Student: The target is cell division protein ZapA: MSTQAVEIQVLGRILKVNCPTGQEDALREAAKDFDQRLQDLSERTKINNAEQLLMFTGLNICNELHQQRHEQQGNDSNLSNRINALAESLDKALQNQPKR
The starting antibody Fv is: VH: EVQLVQSGAEVKKPGSSVKVSCKASGYTFTDHFISWVRQAPGQGLEWMGVISALTGDTNYAQKFQGRVTITADESTSTAYMELSSLRSEDTAVYYCARASETNVFNLEYWGQGTLVTVSS VL: NFMLTQPHSVSESPGKTVTISCTRSSGQIGIANVQWYQQRPGSAPTTVIYENDKRPSGVPDRFSGSIDSSSNSASLTISGLKTEDEADYYCQSGDSRTNVAVFGGGTKLTVL

Predicted starting complex, target first:
Amino acid sequence: MSTQAVEIQVLGRILKVNCPTGQEDALREAAKDFDQRLQDLSERTKINNAEQLLMFTGLNICNELHQQRHEQQGNDSNLSNRINALAESLDKALQNQPKR
Amino acid sequence: EVQLVQSGAEVKKPGSSVKVSCKASGYTFTDHFISWVRQAPGQGLEWMGVISALTGDTNYAQKFQGRVTITADESTSTAYMELSSLRSEDTAVYYCARASETNVFNLEYWGQGTLVTVSS
Amino acid sequence: NFMLTQPHSVSESPGKTVTISCTRSSGQIGIANVQWYQQRPGSAPTTVIYENDKRPSGVPDRFSGSIDSSSNSASLTISGLKTEDEADYYCQSGDSRTNVAVFGGGTKLTVL
């Protein structure tokens, strides 16, 4: 299987990834989508910690994937709202703690 | 030792183009992005655009879209910035800057600057 | 896009501490990282802080960076001021959605 090196950026961080030939544009579009999701979560929750944004955005994406398998619409929107609310509450708690 | 050495000062007429070179040494050229930043006399720093030395992909500030072309030549480890349709307000010192290997916004090393004067 | 707003100038006496602010107009400060650059007259800029609060090798520990999410601002703090610190200082960050970098307007530090 042939691969090509691709540079993608998320929050300005550079990742160099070996990508199967022919999938480069799909990978770039996925990185763009991921970055947009991070920006949207940041705007809603006022979280300014990149690690937290990455973790919660990852959880939201995993929940969407899980929901696609089970096709449960009503419960899906409630879970996503709860995850976003948790991210907001956690940011509040972390702002009151000494930084690493 | 990382160095970015830029071409010499230029005097240009309005409506012409300028191409500034930035020769990199002391590192693997394809491991880092190169940004171009300008500074008009007495004014602040203004980001123009960036290139991946590995892929040749570019991104430009909206203000310069359509007038700026950034290129890189791996065989000579040299980046170039060409600005067309020059106006007097393009008179500035133009810098190249190398980003860190891991963050495109972190401009670690800077060239010495190239003064471009646009006058009739 | 967004703007980074800095005071035009600050001044302080040798040995004292100065703080230069950098306020982001939209989007959360610090997520795309904030860099601080020092520029002495006639010279190219050099990095004094990267990734919000980190110092490059060779930059004294009297330079520090911080992020304040409540004011959506970054700060460069210089303690134990020396006359050699007299320079222009620029904050810089990015819009990761569009991969565009933005500089603050710059702050002239005078050491009296």

Tutor: All structures and binding effects here are computed, and only experiments could confirm them.

Student: Numbering sequentially along each chain, with H: and L: marking the antibody's heavy and light chains, would L:Gln28→Asn bind ZapA more weakly or more strongly?

Tutor: Probably neither; the predictions are roughly equal. In CDR-L1, glutamine lies against ZapA's Lys46 and Asn48 and hydrogen-bonds to the Lys46 backbone. The shorter asparagine bonds to Ser42 instead, apparently an even trade. The starting design remains the parent, our best so far.

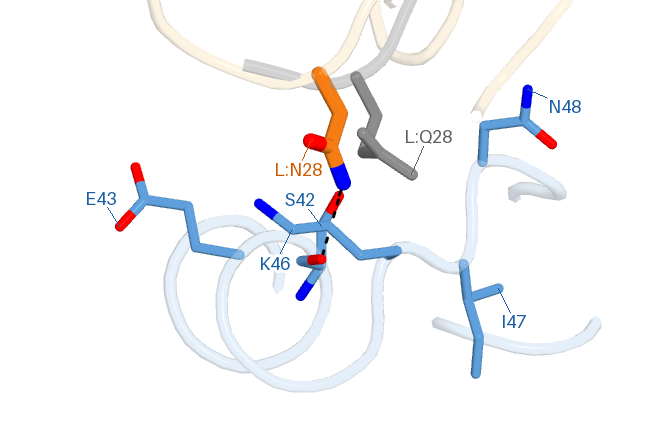
L:Gln28→Asn, with the old side chain gray, the new orange, and ZapA residues including Ser42 and Lys46 blue. In every panel, a dashed line is a polar contact in that particular model; the text follows the consensus of the predictions, so the two can differ.

Student: Does H:Thr102→Asp + L:Gln28→Leu improve binding?

Tutor: No, a predicted regression. H:Thr102 in CDR-H3 pairs backbone to backbone with ZapA's Ile14. Leucine lacks glutamine's hydrogen-bonding amide, but without a reliable structure neither mutation can be singled out.

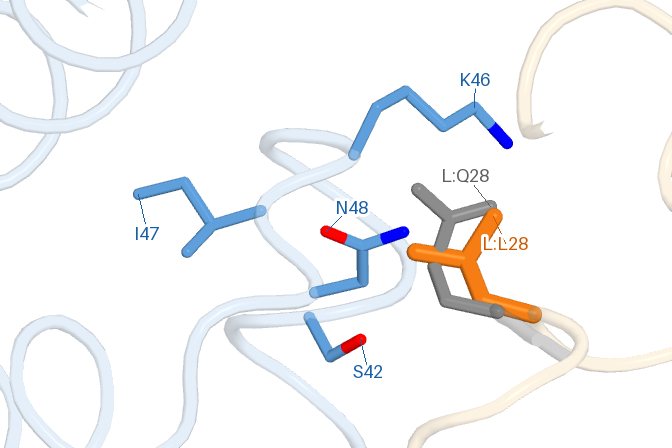
L:Gln28→Leu beside ZapA's Lys46 and Asn48.

Student: Tell me whether H:Glu101→Gly + L:Gly30→Asn affects binding.

Tutor: It seems to: predicted binding weakens. H:Glu101 only grazes ZapA's Ile14 and Lys16, as L:Gly30 does Asn48. Adding or removing glycine may alter loop shape, though the new arrangement is uncertain.

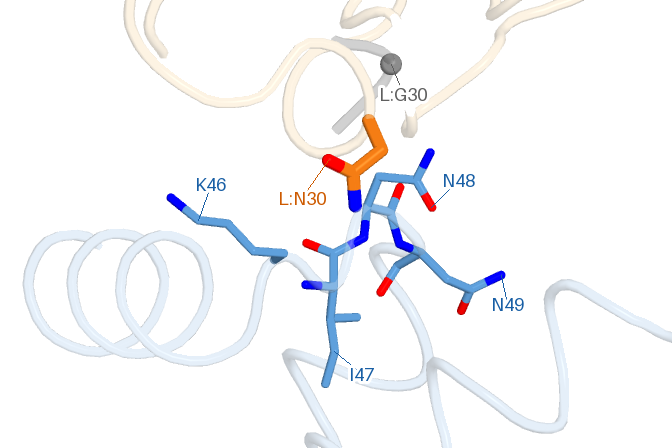
L:Gly30→Asn overlaid on the parent's pose, near ZapA's Asn48.

Student: Characterise the outcome of H:Ser100→Leu + L:Gly30→Asp.

Tutor: Greatly impaired binding is predicted, with no dependable pose. The original residues hardly reach ZapA's Ile14 and Asn48, respectively, so their small size may matter more than their contacts.

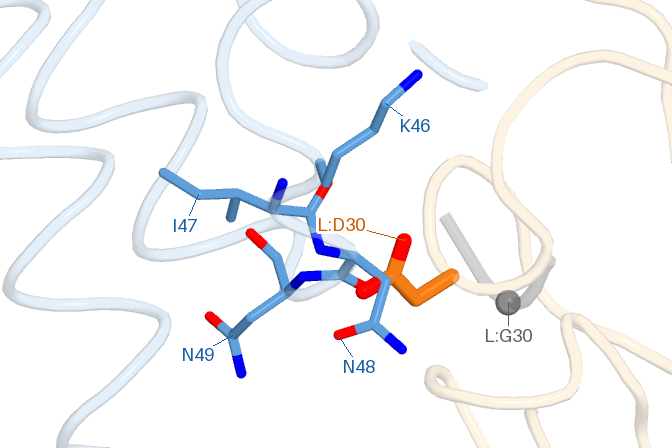
L:Gly30→Asp overlaid on the parent's pose, near ZapA's Asn48.

Student: Would H:Asn103→Asp + L:Ser96→Lys bind more weakly than the parent, or more strongly?

Tutor: Much more weakly, by prediction. H:Asn103 merely brushes ZapA's Gly12 and Ile14, whereas L:Ser96 in CDR-L3 sits against Leu11 and hydrogen-bonds to Asp35 and Gln39. A long lysine may not fit there, but no trustworthy structure shows this.

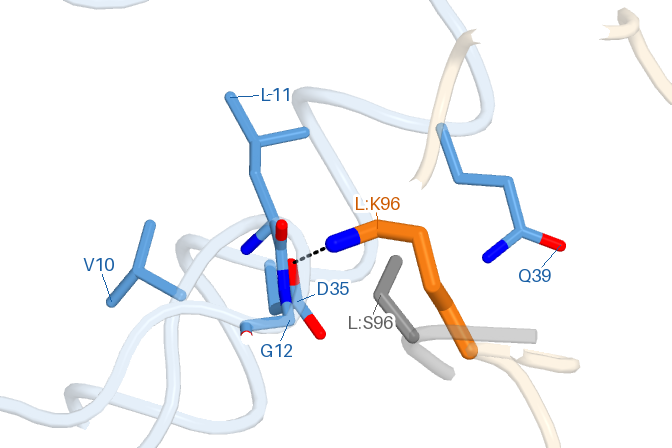
L:Ser96→Lys beside ZapA's Leu11, Asp35 and Gln39.

Student: Is H:Thr102→Tyr an improvement?

Tutor: No; computed binding is neither better nor worse. The hydrogen bond to ZapA's Ile14 uses only backbone atoms and survives the larger side chain.

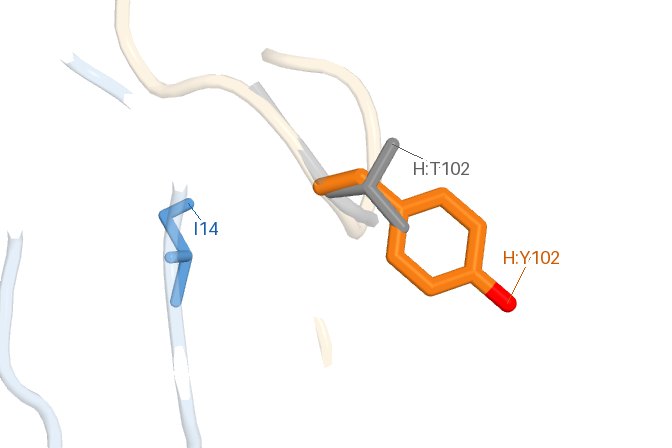
H:Thr102→Tyr beside ZapA's Ile14.

Student: Does L:Ile29→Gln affect binding?

Tutor: It seems to: predicted binding weakens sharply, and the antibody cannot be placed reliably. Isoleucine's marginal contact with ZapA's Asn48 doesn't explain this. Perhaps its hydrophobic side chain supports CDR-L1 from within.

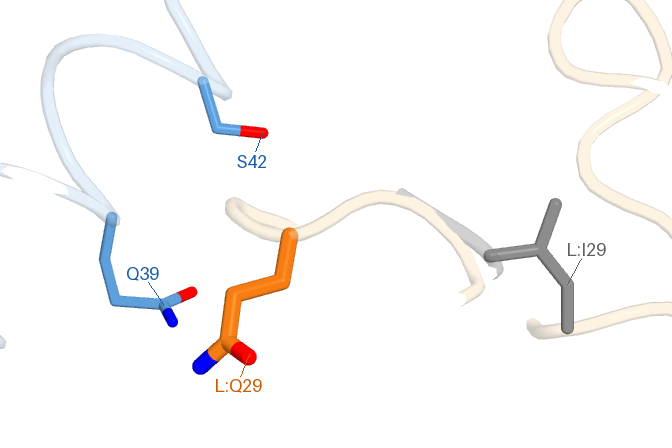
L:Ile29→Gln overlaid on the parent's pose, with ZapA's Gln39 and Ser42.

Student: What is the outcome of H:Asp31→Glu + H:Thr102→Ala?

Tutor: Essentially unchanged predicted binding. In CDR-H1, glutamate gives up aspartate's salt bridge and backbone hydrogen bond to ZapA's Lys16, while alanine keeps the backbone pairing with Ile14. The Lys16 contacts therefore look dispensable, unless alanine compensates.

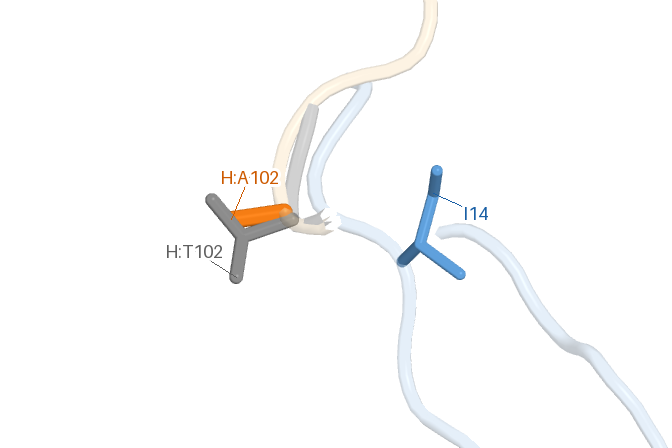
H:Thr102→Ala beside ZapA's Ile14.

Student: Would L:Ile31→Val + L:Asn99→Lys make binding weaker or stronger?

Tutor: Stronger, the predictions suggest, and this design becomes the parent. Like isoleucine, valine nestles against ZapA's Leu11, Asn48 and Leu53, its backbone bonding to Arg13. Like asparagine, lysine scarcely meets Gln9. These similar contacts don't reveal which mutation helps.

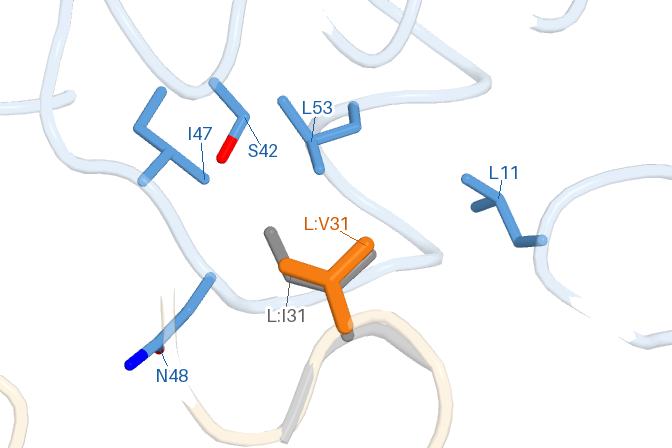
L:Ile31→Val among ZapA's Leu11, Asn48 and Leu53.

Student: Does H:Asn103→Asp improve on that?

Tutor: Yes, a predicted improvement, and it is carried forward. Aspartate only skims ZapA's Gly12 and Ile14, but L:Lys99 now rests against Gln9, suggesting an indirect benefit. This points to L:Ser96→Lys as the problem in the earlier pair, although the parent differs.

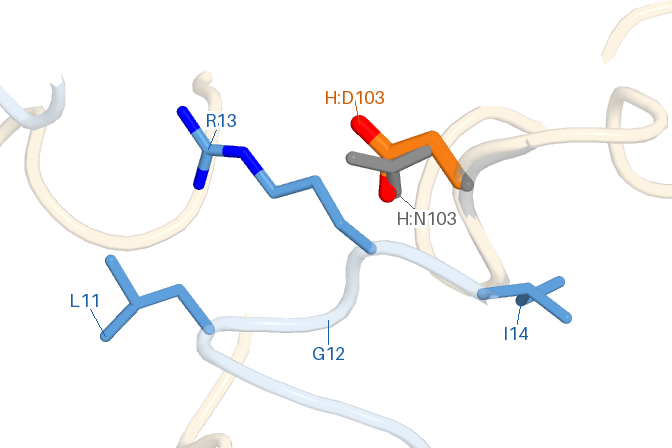
H:Asn103→Asp near ZapA's Gly12, Arg13 and Ile14.

Student: Tell me whether L:Ile29→Glu changes binding.

Tutor: Apparently so: computed binding is far weaker, with no credible pose. In this parent, the L:Ile29 backbone hydrogen-bonds to ZapA's Asn48. A charged side chain could unsettle the loop presenting that backbone.

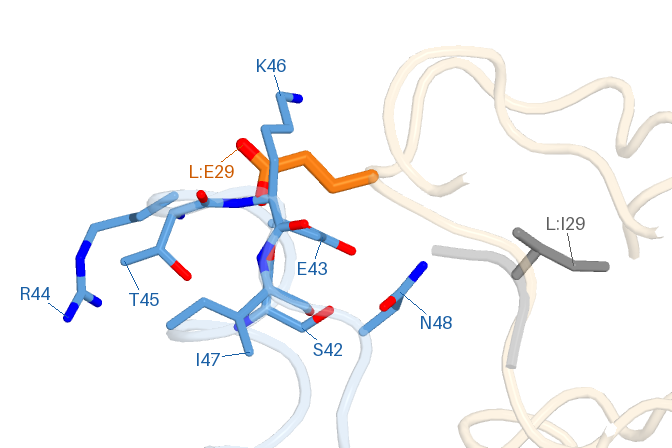
L:Ile29→Glu overlaid on the parent's pose, near ZapA's Ser42 through Asn48.

Student: Characterise the outcome of L:Val31→Trp.

Tutor: Severely impaired predicted binding. Valine fits among ZapA's Leu11, Asn48 and Leu53, where a bulky indole probably has no room. The new complex is too uncertain to confirm that.

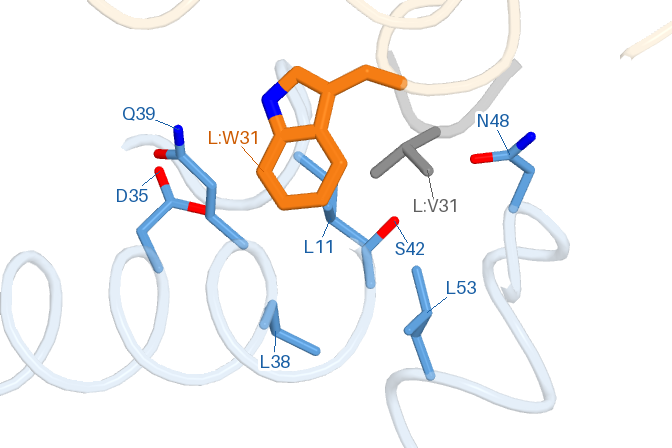
L:Val31→Trp among ZapA's Leu11, Asn48 and Leu53.

Student: Would L:Ala32→Val bind more weakly or more strongly?

Tutor: More strongly, as modelled, so it joins the parent. Alanine hardly reaches ZapA's Leu11 and Arg13, whereas valine presses against Leu11. The added hydrophobic contact seems to outweigh a lost hydrogen bond between L:Asn33 and Arg13.

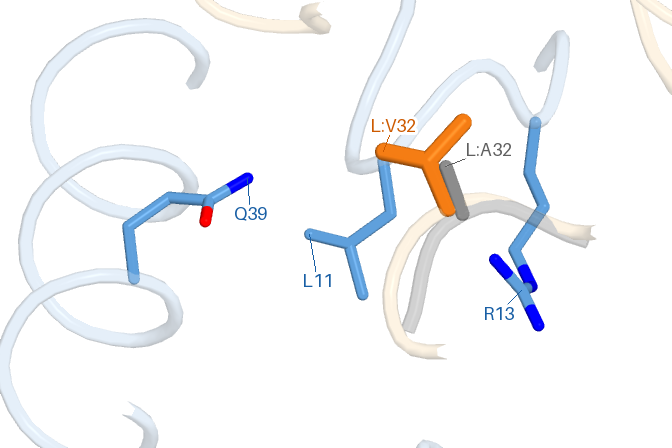
L:Ala32→Val beside ZapA's Leu11 and Arg13.

Student: Is L:Gln28→Asn + L:Val31→Ser an improvement?

Tutor: No, a computed regression. Asparagine trades packing against ZapA's Ser42 and Lys46 for hydrogen bonds to Ser42. Serine keeps the Leu11 and Arg13 contacts and gains a backbone bond to Asn48, but loses packing with Asn48 and Leu53. Since L:Gln28→Asn alone is neutral in the starting design, losing valine's nonpolar surface is the likelier cause.

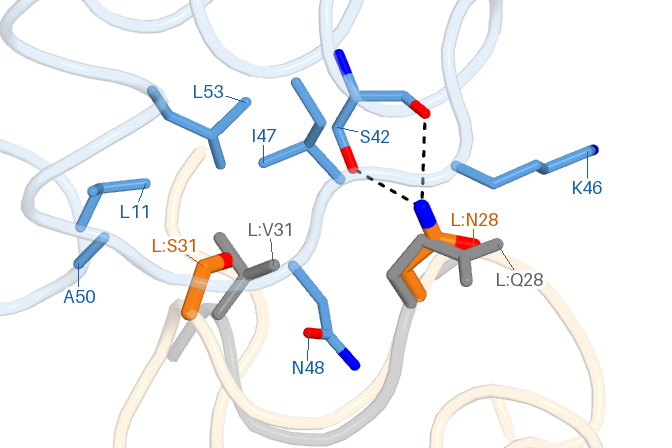
L:Gln28→Asn + L:Val31→Ser near ZapA's Leu11, Ser42 and Leu53, with the parent overlaid on the new pose.

Student: Does L:Ile29→Thr affect binding?

Tutor: It seems to: predicted binding drops steeply, leaving the pose and the backbone bond to ZapA's Asn48 in doubt. Threonine branches like isoleucine, yet fares as glutamine and glutamate do, suggesting that this position needs hydrophobic bulk.

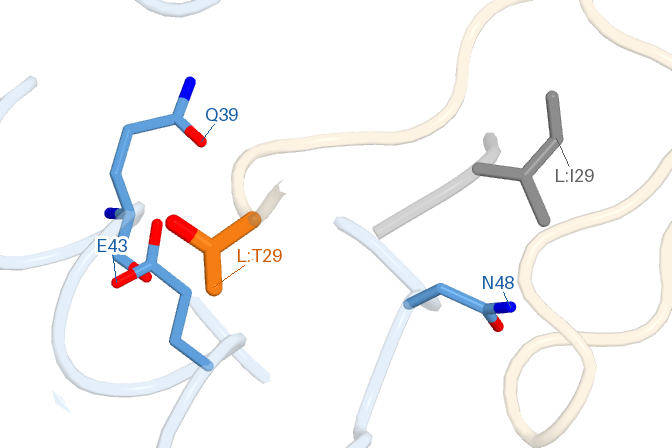
L:Ile29→Thr overlaid on the parent's pose, with ZapA's Gln39, Glu43 and Asn48.

Student: How would you characterise H:Phe33→Val + L:Asn33→Asp?

Tutor: Impaired binding, by prediction. Phenylalanine's ring covers ZapA's Glu7 and Ile14, while valine only just reaches Glu7. Aspartate gains a salt bridge with Arg13, but L:Val31 loses its backbone bond to that residue. The new ion pair apparently cannot offset the losses.

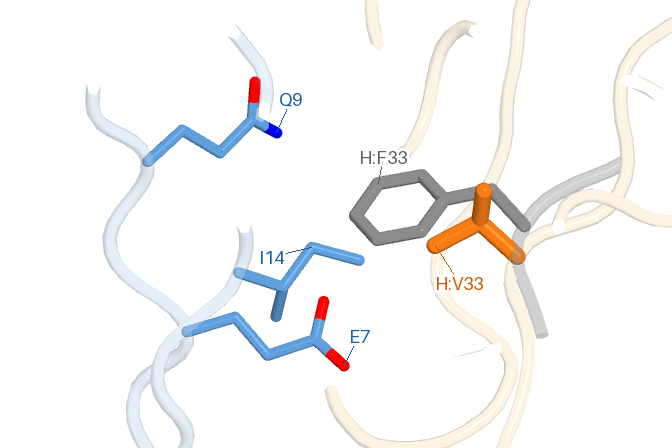
H:Phe33→Val beside ZapA's Glu7, Gln9 and Ile14.

Student: Which design is best overall?

Tutor: The one carrying H:Asn103→Asp + L:Ile31→Val + L:Ala32→Val + L:Asn99→Lys. It has a confidently modelled interface and is predicted to bind far better than the starting design: VH: EVQLVQSGAEVKKPGSSVKVSCKASGYTFTDHFISWVRQAPGQGLEWMGVISALTGDTNYAQKFQGRVTITADESTSTAYMELSSLRSEDTAVYYCARASETDVFNLEYWGQGTLVTVSS VL: NFMLTQPHSVSESPGKTVTISCTRSSGQIGVVNVQWYQQRPGSAPTTVIYENDKRPSGVPDRFSGSIDSSSNSASLTISGLKTEDEADYYCQSGDSRTKVAVFGGGTKLTVL

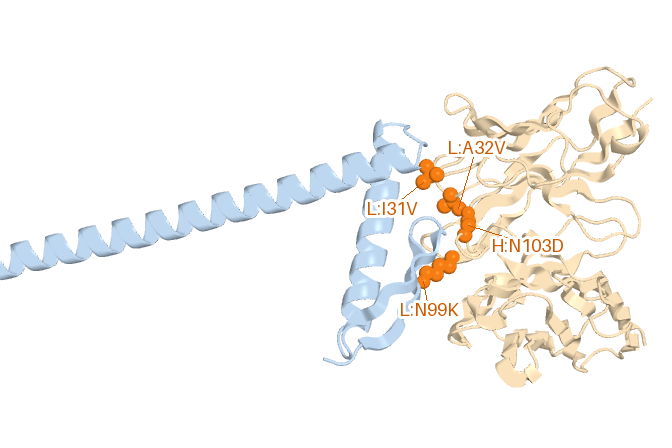
The final complex, with ZapA pale blue, the antibody pale orange and the mutated side chains as orange spheres.

Student: So what does ZapA want from a binder?

Tutor: The predictions favor backbone pairing from H:Thr102 and H:Val104 to ZapA's Ile14 and Gly12, with H:102 also accepting tyrosine or alanine. Nonpolar side chains at H:Phe33, H:Leu54, H:Val104 and H:Phe105 cover the target's stretch from Glu7 to Ile14, and H:Ser52 hydrogen-bonds to Glu7. Aspartate is preferred to asparagine at H:103.

On the light chain, they favor compact hydrophobic residues at L:31 and L:32 around ZapA's Leu11, and the small, polar L:Ser96 bonding to Asp35 and Gln39. L:Arg97 adds a salt bridge to Glu43, and L:Lys99 lies against Gln9.

They argue against polar residues at L:29 and tryptophan at L:31. Less certainly, because the evidence comes from paired mutations, they also discourage serine at L:31, lysine at L:96, replacing L:Gly30 and shrinking H:Phe33.